Engineer: What surface does the binder cover?

Analyst: A mostly β-strand face of a DUF1934 domain-containing protein from Paucilactobacillus, where hydrophobic side chains lie among polar and charged ones, plus neighbouring loops. All structures and effects here are model predictions, untested by experiment.

Engineer: The target is: MAVQVKLKTTIVQDDEKQQFDFDEPGQLVQLQDIYYLRYQEGTKKIPVTFKFDTDGDIYLTRNATNRTRFQFSPNQTFETHYQSEYGLIKLAVKTLKILQEVDFKAGQGKIAIDYQLLSQNQLLGMYQIRLQFNA

The starting nanobody, numbered sequentially rather than by an antibody scheme, is: QVQLQESGGGLVQPGGSLRLSCAASGFSIRNSEMSWVRQAPGEGREWVSSIFVPTGDTYYADSVKGRFTIARDNVKNTLYLLMDSLKSDDTAVYYCARRRNIDYDDYSWGQGTQVTVSS

This is the structural model for those sequences.
């Protein structure tokens, strides 16, 4: 199902705030009971996948020069590895908040994810994702 | 405002040593992935070394491994490159760089400092 994807990411590191806004065509795909939102992001057309699992967990994969895969679950912390150009760097993703207002059959959704990135319990930054897709 | 200011470059004989410094302001290096990148005249930029400061993990290009050491001082918010056994091939402008975030492949760059290795 073809959809339009709007993504806003806000990153706060120390006193520095960064904001990224994208508006891209995408695809909403169902495999069994799991929904996947796939699109290419920005001028570099970076492949991005959101997986909406049946348990309410959300997975985000970005395949830029550096590959990341984050798992989000309310009030949970998951370890992951950041694939840098120089090697694997171990990170933790702590989910503070997930809000999902989705109608997958209608191809519509609004998702808010607030999370922290940490390394060895040291806060690296505060992250906010605001995702919207509409058929 | 994020700023990176390199210093410590100069003219040195082959086999000599230099220490480069990169003073950072507007962010804390203790949470950052920091790098040294060099550019010789008429050439592209060549990655030299990186440090993931939160863990202290260091990475080196094969051309400098065993000769160069990347280091930092979190209190002074300063990145260093200790260069030993310098060769003429090390002649370049050396830039300090900061990866701004892991998601979007964006960097802050300094102005550079010239290193010249000549007999």
């Amino acid at each position: 199902m073809a959809v339009q994807v709007k993504l806003k990411t806000t990153i706060v590191q120390d006193d520095e705030k960064q904001q990224f806004d994208f508006d891209e065509p995408g695809q909403l795909v169902q495999l069994q009971d799991i929904y996947y939102l796939r699109y290419q992001e920005g001028t570099k057309k970076i492949p991005v996948t959101f997986k909406f699992d049946t348990d309410g967990d959300i997975y985000l994969t970005r395949n830029a020069t550096n590959r990341t895969r984050f798992q989000f679950s309310p009030n949970q912390t998951f370890e992951t590895h950041y694939q840098s150009e120089y090697g694997l760097i171990k990170l933790a993703v702590k989910t503070l908040k997930i809000l999902q207002e989705v109608d997958f059959k209608a191809g519509q959704g609004k998702i808010a994810i607030d999370y922290q990135l940490l390394s060895q319990n040291q806060l690296l930054g505060m992250y906010q994702i605001r995702l919207q897709f509409n058929a | 405002q994020v700023q990176l200011q390199e210093s410590g470059g100069g003219l040195v004989q082959p086999g000599g040593s230099l220490r480069l410094s990169c003073a950072a302001s507007g962010f804390s290096i203790r949470n950052s992935e920091m790098s040294w990148v060099r550019q010789a005249p008429g050439e592209g930029r060549e990655w030299v070394s990186s440090i993931f400061v939160p863990t202290g993990d260091t990475y080196y290009a094969d051309s400098v491994k065993g000769r160069f050491t990347i280091a930092r001082d979190n209190v002074k918010n300063t990145l260093y490159l200790l260069m030993d056994s310098l060769k003429s091939d090390d002649t370049a402008v050396y830039y300090c760089a900061r990866r701004r975030n892991i998601d979007y492949d964006d960097y802050s760059w300094g102005q550079g400092t010239q290193v010249t290795v000549s007999s």

Is complex formation favoured or disfavoured by the binder changes Arg100Leu and Ile102Leu?

Analyst: Strongly disfavoured, by prediction, so neither is kept. In CDR3, Arg100 starts out salt-bridged to target Glu16, and Ile102 lies against target Thr68, Phe70, Tyr82 and Leu117. Leucine cannot form that bridge, which may matter, but the variant has no reliable placement to inspect.

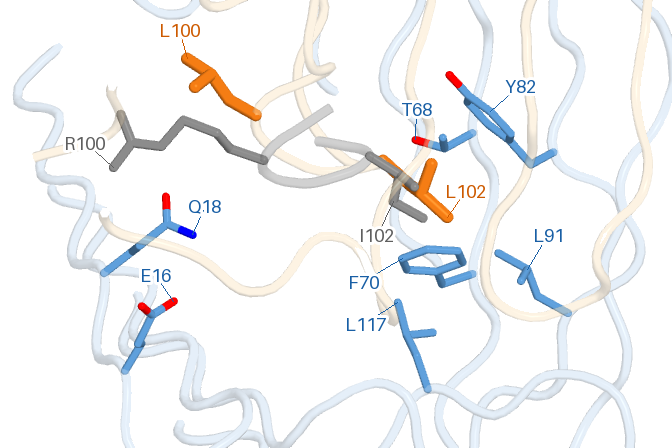
Arg100Leu and Ile102Leu, old side chains gray and new ones orange, with target residues including Glu16, Phe70 and Tyr82 in blue. Only one of the repeated predictions is pictured each time, with dashes for its possible hydrogen bonds; the discussion ignores those that don't recur across predictions.

Engineer: If the binder carried Ile102Leu and Asp103Val, would binding get stronger?

Analyst: Yes, it is predicted to get much stronger, making this the best design so far. Leu102 now meets target Leu91, and its backbone hydrogen-bonds to target Tyr127. Where Asp103 only rests against target Arg62, Val103 adds a backbone hydrogen bond and also touches Tyr127. Binder Glu33 no longer crowds the like-charged target Glu85, though binder Arg99 loses its bridge there. The nonpolar pair may seat CDR3 better against the strands.

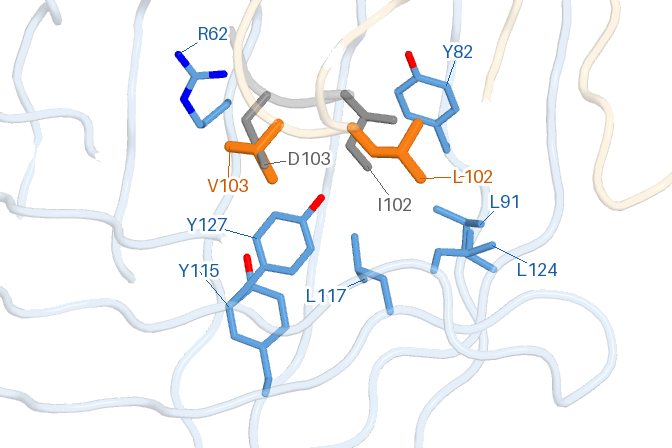
Ile102Leu and Asp103Val with target Arg62, Leu91 and Tyr127.

Engineer: Is a variant adding Ser32Gly and Asp106Thr predicted to be the better binder?

Analyst: Yes, predicted better, and both carry forward. Before and after, position 32 grazes target Gln13 and position 106 leans on target Phe20, so the contacts do not explain the gain.

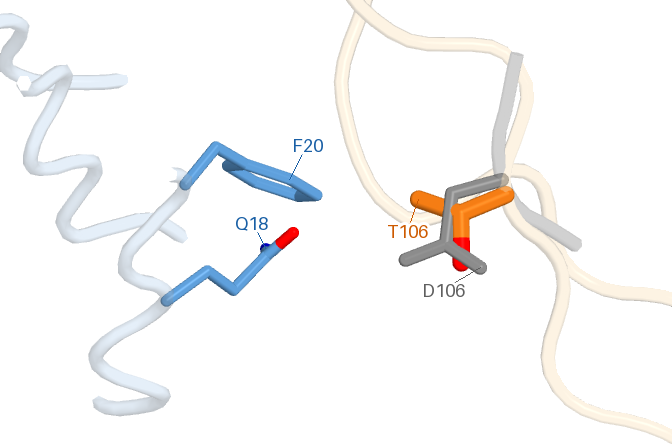
Asp106Thr with target Gln18 and Phe20.

Engineer: Evaluate Asn31Ile with Ser50Arg: better, worse or equivalent?

Analyst: A better predicted binder, and now the best design so far. In CDR1, Asn31's hydrogen bonds to target Asp14 and Gln122 give way to isoleucine packing against target Gln13 and Leu124. In CDR2, Arg50 keeps serine's contact with target Tyr86 and reaches Glu85 for a salt bridge. Binder Glu33 and Phe52 also engage Tyr86, while binder Trp47 leaves it. Either nonpolar packing or charge pairing could be responsible.

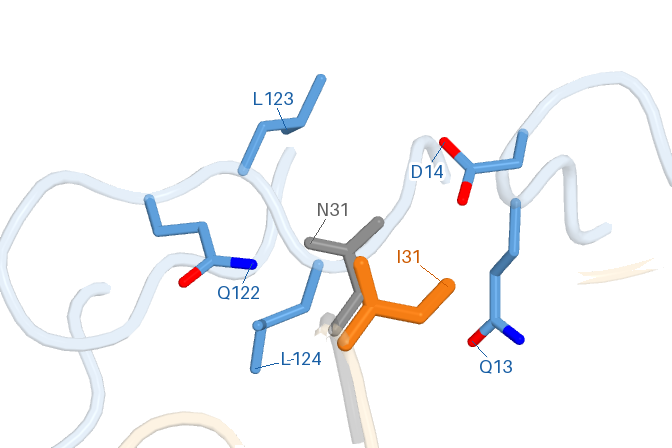
Asn31Ile with target Gln13, Asp14, Gln122 and Leu124.

Engineer: Gain, loss or no change from Arg100His and Tyr104Gly?

Analyst: A large predicted loss, so both are dropped. Binder Tyr104 hydrogen-bonds to target Thr9 and nestles among target Ile11, Phe20, Phe22 and Arg62, while binder Arg100 lies along target Gln18. No dependable pose emerges. Glycine would presumably leave the ring's site empty, though histidine may contribute.

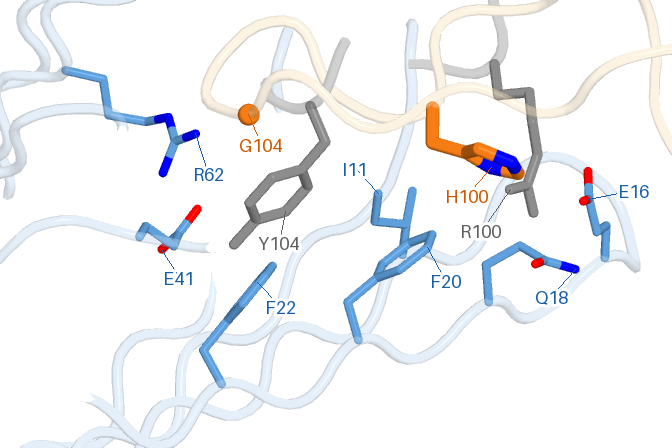
Arg100His and Tyr104Gly with target Ile11, Gln18, Phe20 and Phe22.

Engineer: Does Thr55Ala with Arg100Lys raise, lower or preserve binding?

Analyst: It sharply lowers predicted binding and is set aside. Lys100 retains the charge and the backbone hydrogen bonds to target Gln13 and Gln18, but not arginine's packing against Gln18. Ala55 hardly reaches target Gln120, which threonine contacts. Thinner packing at either site may be the cost.

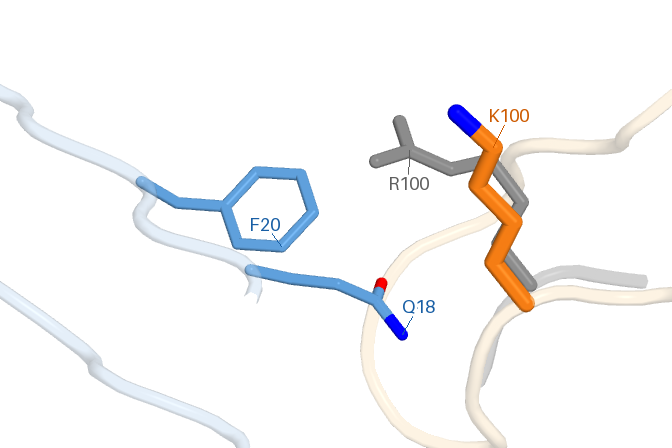
Arg100Lys with target Gln18 and Phe20.

Engineer: Do Thr58Ile and Tyr104Trp favour or disfavour the complex?

Analyst: They heavily disfavour it in the model, and neither stays. Position 58 only brushes target Tyr86 either way. Trp104 reaches target Leu7 and Ile129 and hydrogen-bonds to target Glu41, but gives up tyrosine's bond to Thr9 and its contacts with Ile11 and Phe20. The larger ring may fit this site less well.

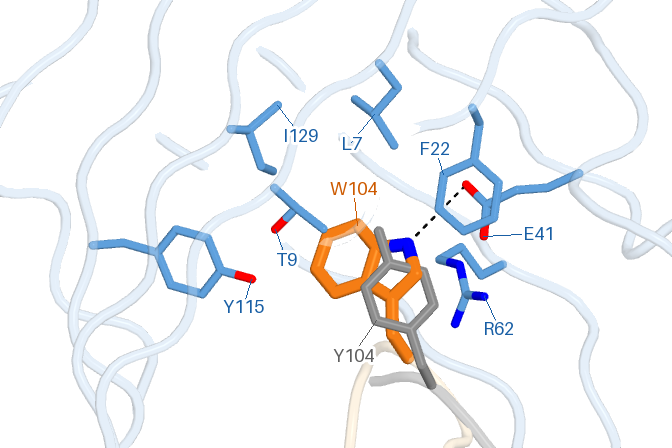
Tyr104Trp with target Leu7, Thr9, Glu41 and Ile129.

Engineer: With Glu33Leu and Phe52Ile, would binding get stronger?

Analyst: No, it is expected to weaken greatly, so the design stands. Leu33 cannot make glutamate's hydrogen bond to target Tyr86. Binder Phe52 spans target Tyr86, Ile89 and Ser119, whereas isoleucine holds only Ile89. Both changes withdraw from Tyr86, a plausible cause.

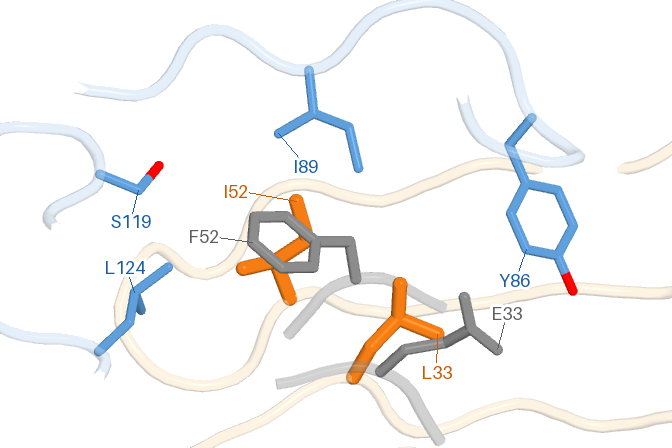
Glu33Leu and Phe52Ile with target Tyr86, Ile89 and Ser119.

Engineer: Is the variant with Arg100Ile and Val103Pro predicted to be better?

Analyst: No, predicted far worse, and it is discarded. Its position on the target is uncertain. Val103 and Arg100 both hydrogen-bond to the target through their backbones, which proline's ring or isoleucine's branching could distort.

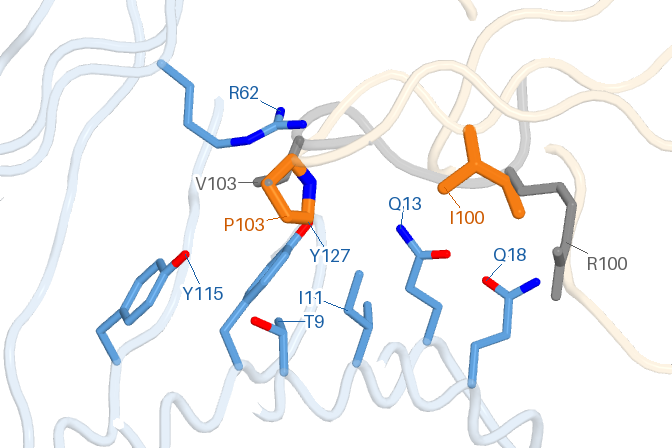
Arg100Ile and Val103Pro with target Gln13, Gln18, Arg62 and Tyr127.

Engineer: How about Ile31Thr with Glu33Ile: better, worse or equivalent?

Analyst: A worse binder in the model, so neither is retained. Thr31 stays against target Leu124 and adds hydrogen bonds to its backbone and to target Asp14, but loses isoleucine's packing with Gln13. Ile33 touches target Tyr86 without glutamate's hydrogen bond, and binder Asp57 leaves target Tyr86 and Ile89. The new bonds apparently fail to compensate.

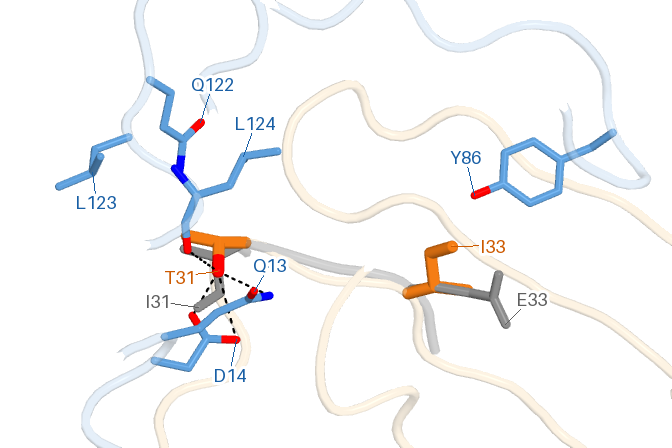
Ile31Thr and Glu33Ile with target Asp14, Tyr86 and Leu124.

Engineer: Gain, loss or no change from Arg50His and Arg99Asn?

Analyst: A large computed loss, leaving the best design so far in place. His50 still touches target Tyr86 but lacks arginine's salt bridge to Glu85, and binder Glu33 loses hold of Tyr86. Position 99 only skims the target either way. Shorter, mostly neutral histidine probably suits this acidic loop less, though the round does not isolate it.

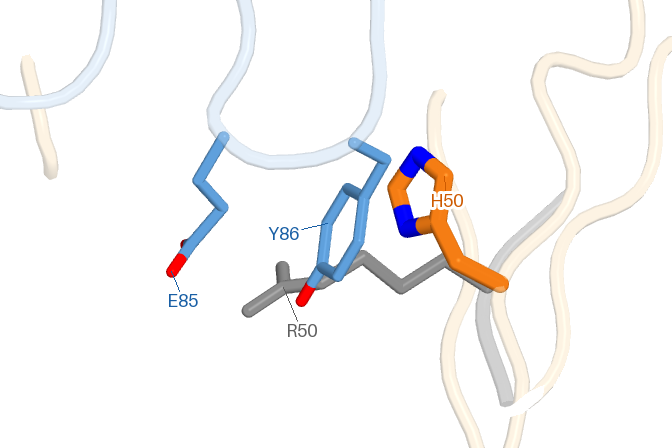
Arg50His with target Glu85 and Tyr86.

Engineer: Do Ile31Val and Arg100Phe raise, lower or preserve binding?

Analyst: They lower modelled binding substantially and are not kept. Val31 retains target Gln13 but no longer reaches Leu124. Phe100 spreads over target Ile11, Gln13, Glu16, Gln18 and Phe20, yet the hydrogen bonds to Gln18 from its backbone and from binder Asn101 disappear. Broader contact may not replace those specific interactions.

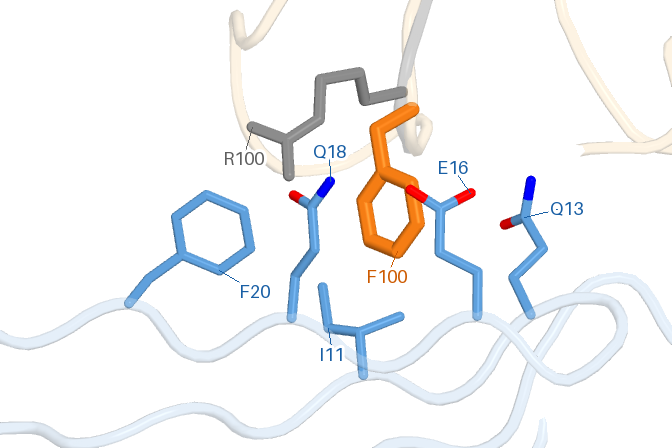
Arg100Phe with target Ile11, Gln13, Glu16, Gln18 and Phe20.

Engineer: Is complex formation favoured or disfavoured by Tyr59Phe and Arg98Gln?

Analyst: Markedly disfavoured in the prediction, so both are dropped. Neutral Gln98 loses arginine's salt bridge to target Glu16 and finds no lasting partner. Without the hydroxyl, Phe59 keeps target Tyr86 but loses Glu85. Either acidic site could account for the result.

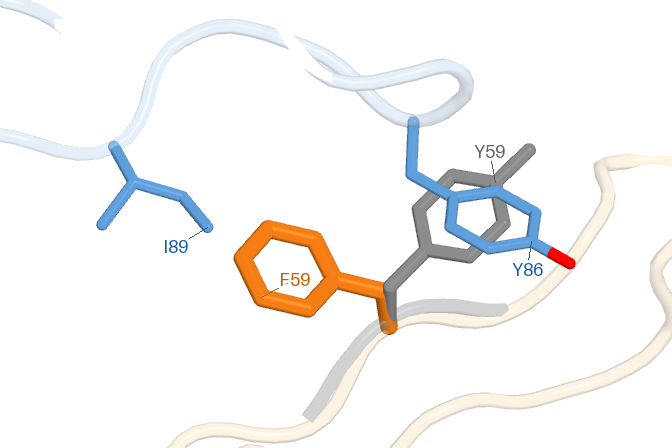
Tyr59Phe with target Tyr86 and Ile89, the old binder overlaid on the new pose.

Engineer: Would Phe52Ile with Arg99Gly strengthen binding?

Analyst: No, predicted binding weakens severely, and neither carries forward. There is no trustworthy pose. Removing Phe52's ring may again loosen the hold around target Tyr86. Binder Arg99 scarcely meets target Tyr82, but glycine could make CDR3 too flexible.

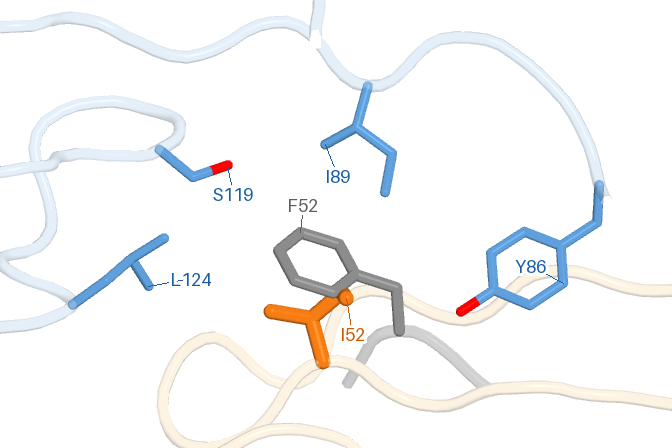
Phe52Ile with target Tyr86, Ile89, Ser119 and Leu124.

Engineer: Is the variant with Phe52Val and Thr58Leu predicted to bind better?

Analyst: No, predicted much worse, and it is set aside. Of phenylalanine's partners, Val52 only grazes target Ile89, while Leu58 loses threonine's faint touch on target Tyr86. This fits a need for a broad ring at 52, although every replacement there comes with another change.

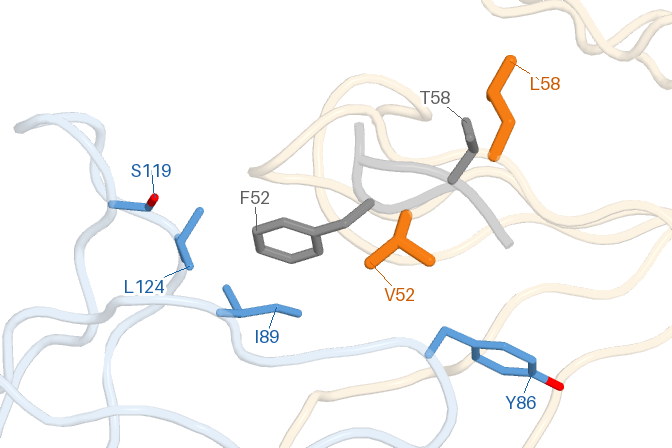
Phe52Val and Thr58Leu with target Tyr86, Ile89 and Ser119.

Engineer: Which design ranks best overall?

Analyst: The one carrying Asn31Ile, Ser32Gly, Ser50Arg, Ile102Leu, Asp103Val and Asp106Thr. It has a confidently modelled interface and is predicted to bind far better than the start. Its sequence is: QVQLQESGGGLVQPGGSLRLSCAASGFSIRIGEMSWVRQAPGEGREWVSRIFVPTGDTYYADSVKGRFTIARDNVKNTLYLLMDSLKSDDTAVYYCARRRNLVYDTYSWGQGTQVTVSS

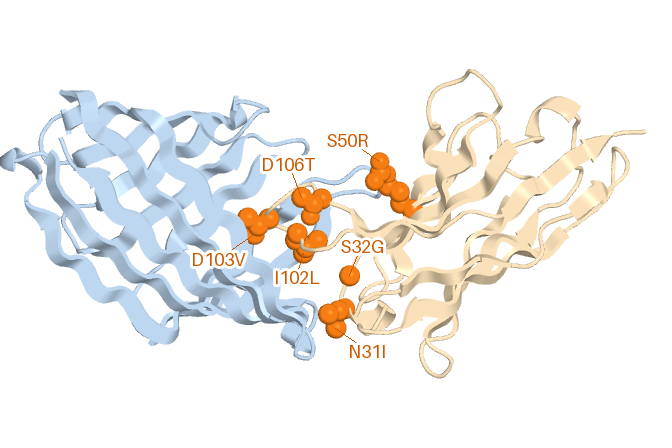
The final complex, target pale blue and binder pale orange, with side chains that differ from the start as orange spheres.

Engineer: What does this target want from a binder?

Analyst: In CDR3, the predictions favour nonpolar Leu102 and Val103 against target Leu91 and Tyr127, and Tyr104 bonding to target Thr9 amid hydrophobic neighbours. They also favour Arg98 opposite target Glu16 and Arg100 along target Gln18. Around target Glu85 and Tyr86, they prefer positive Arg50, hydrogen-bonding Glu33 and aromatic Phe52 and Tyr59, with binder Ile31 reaching target Leu124 elsewhere.

Since the changes come in pairs, these individual preferences are inferences. The predictions argue against removing the salt bridges, shrinking the ring at 52, resizing Tyr104, putting proline at 103, or replacing Arg100, even with another positive residue.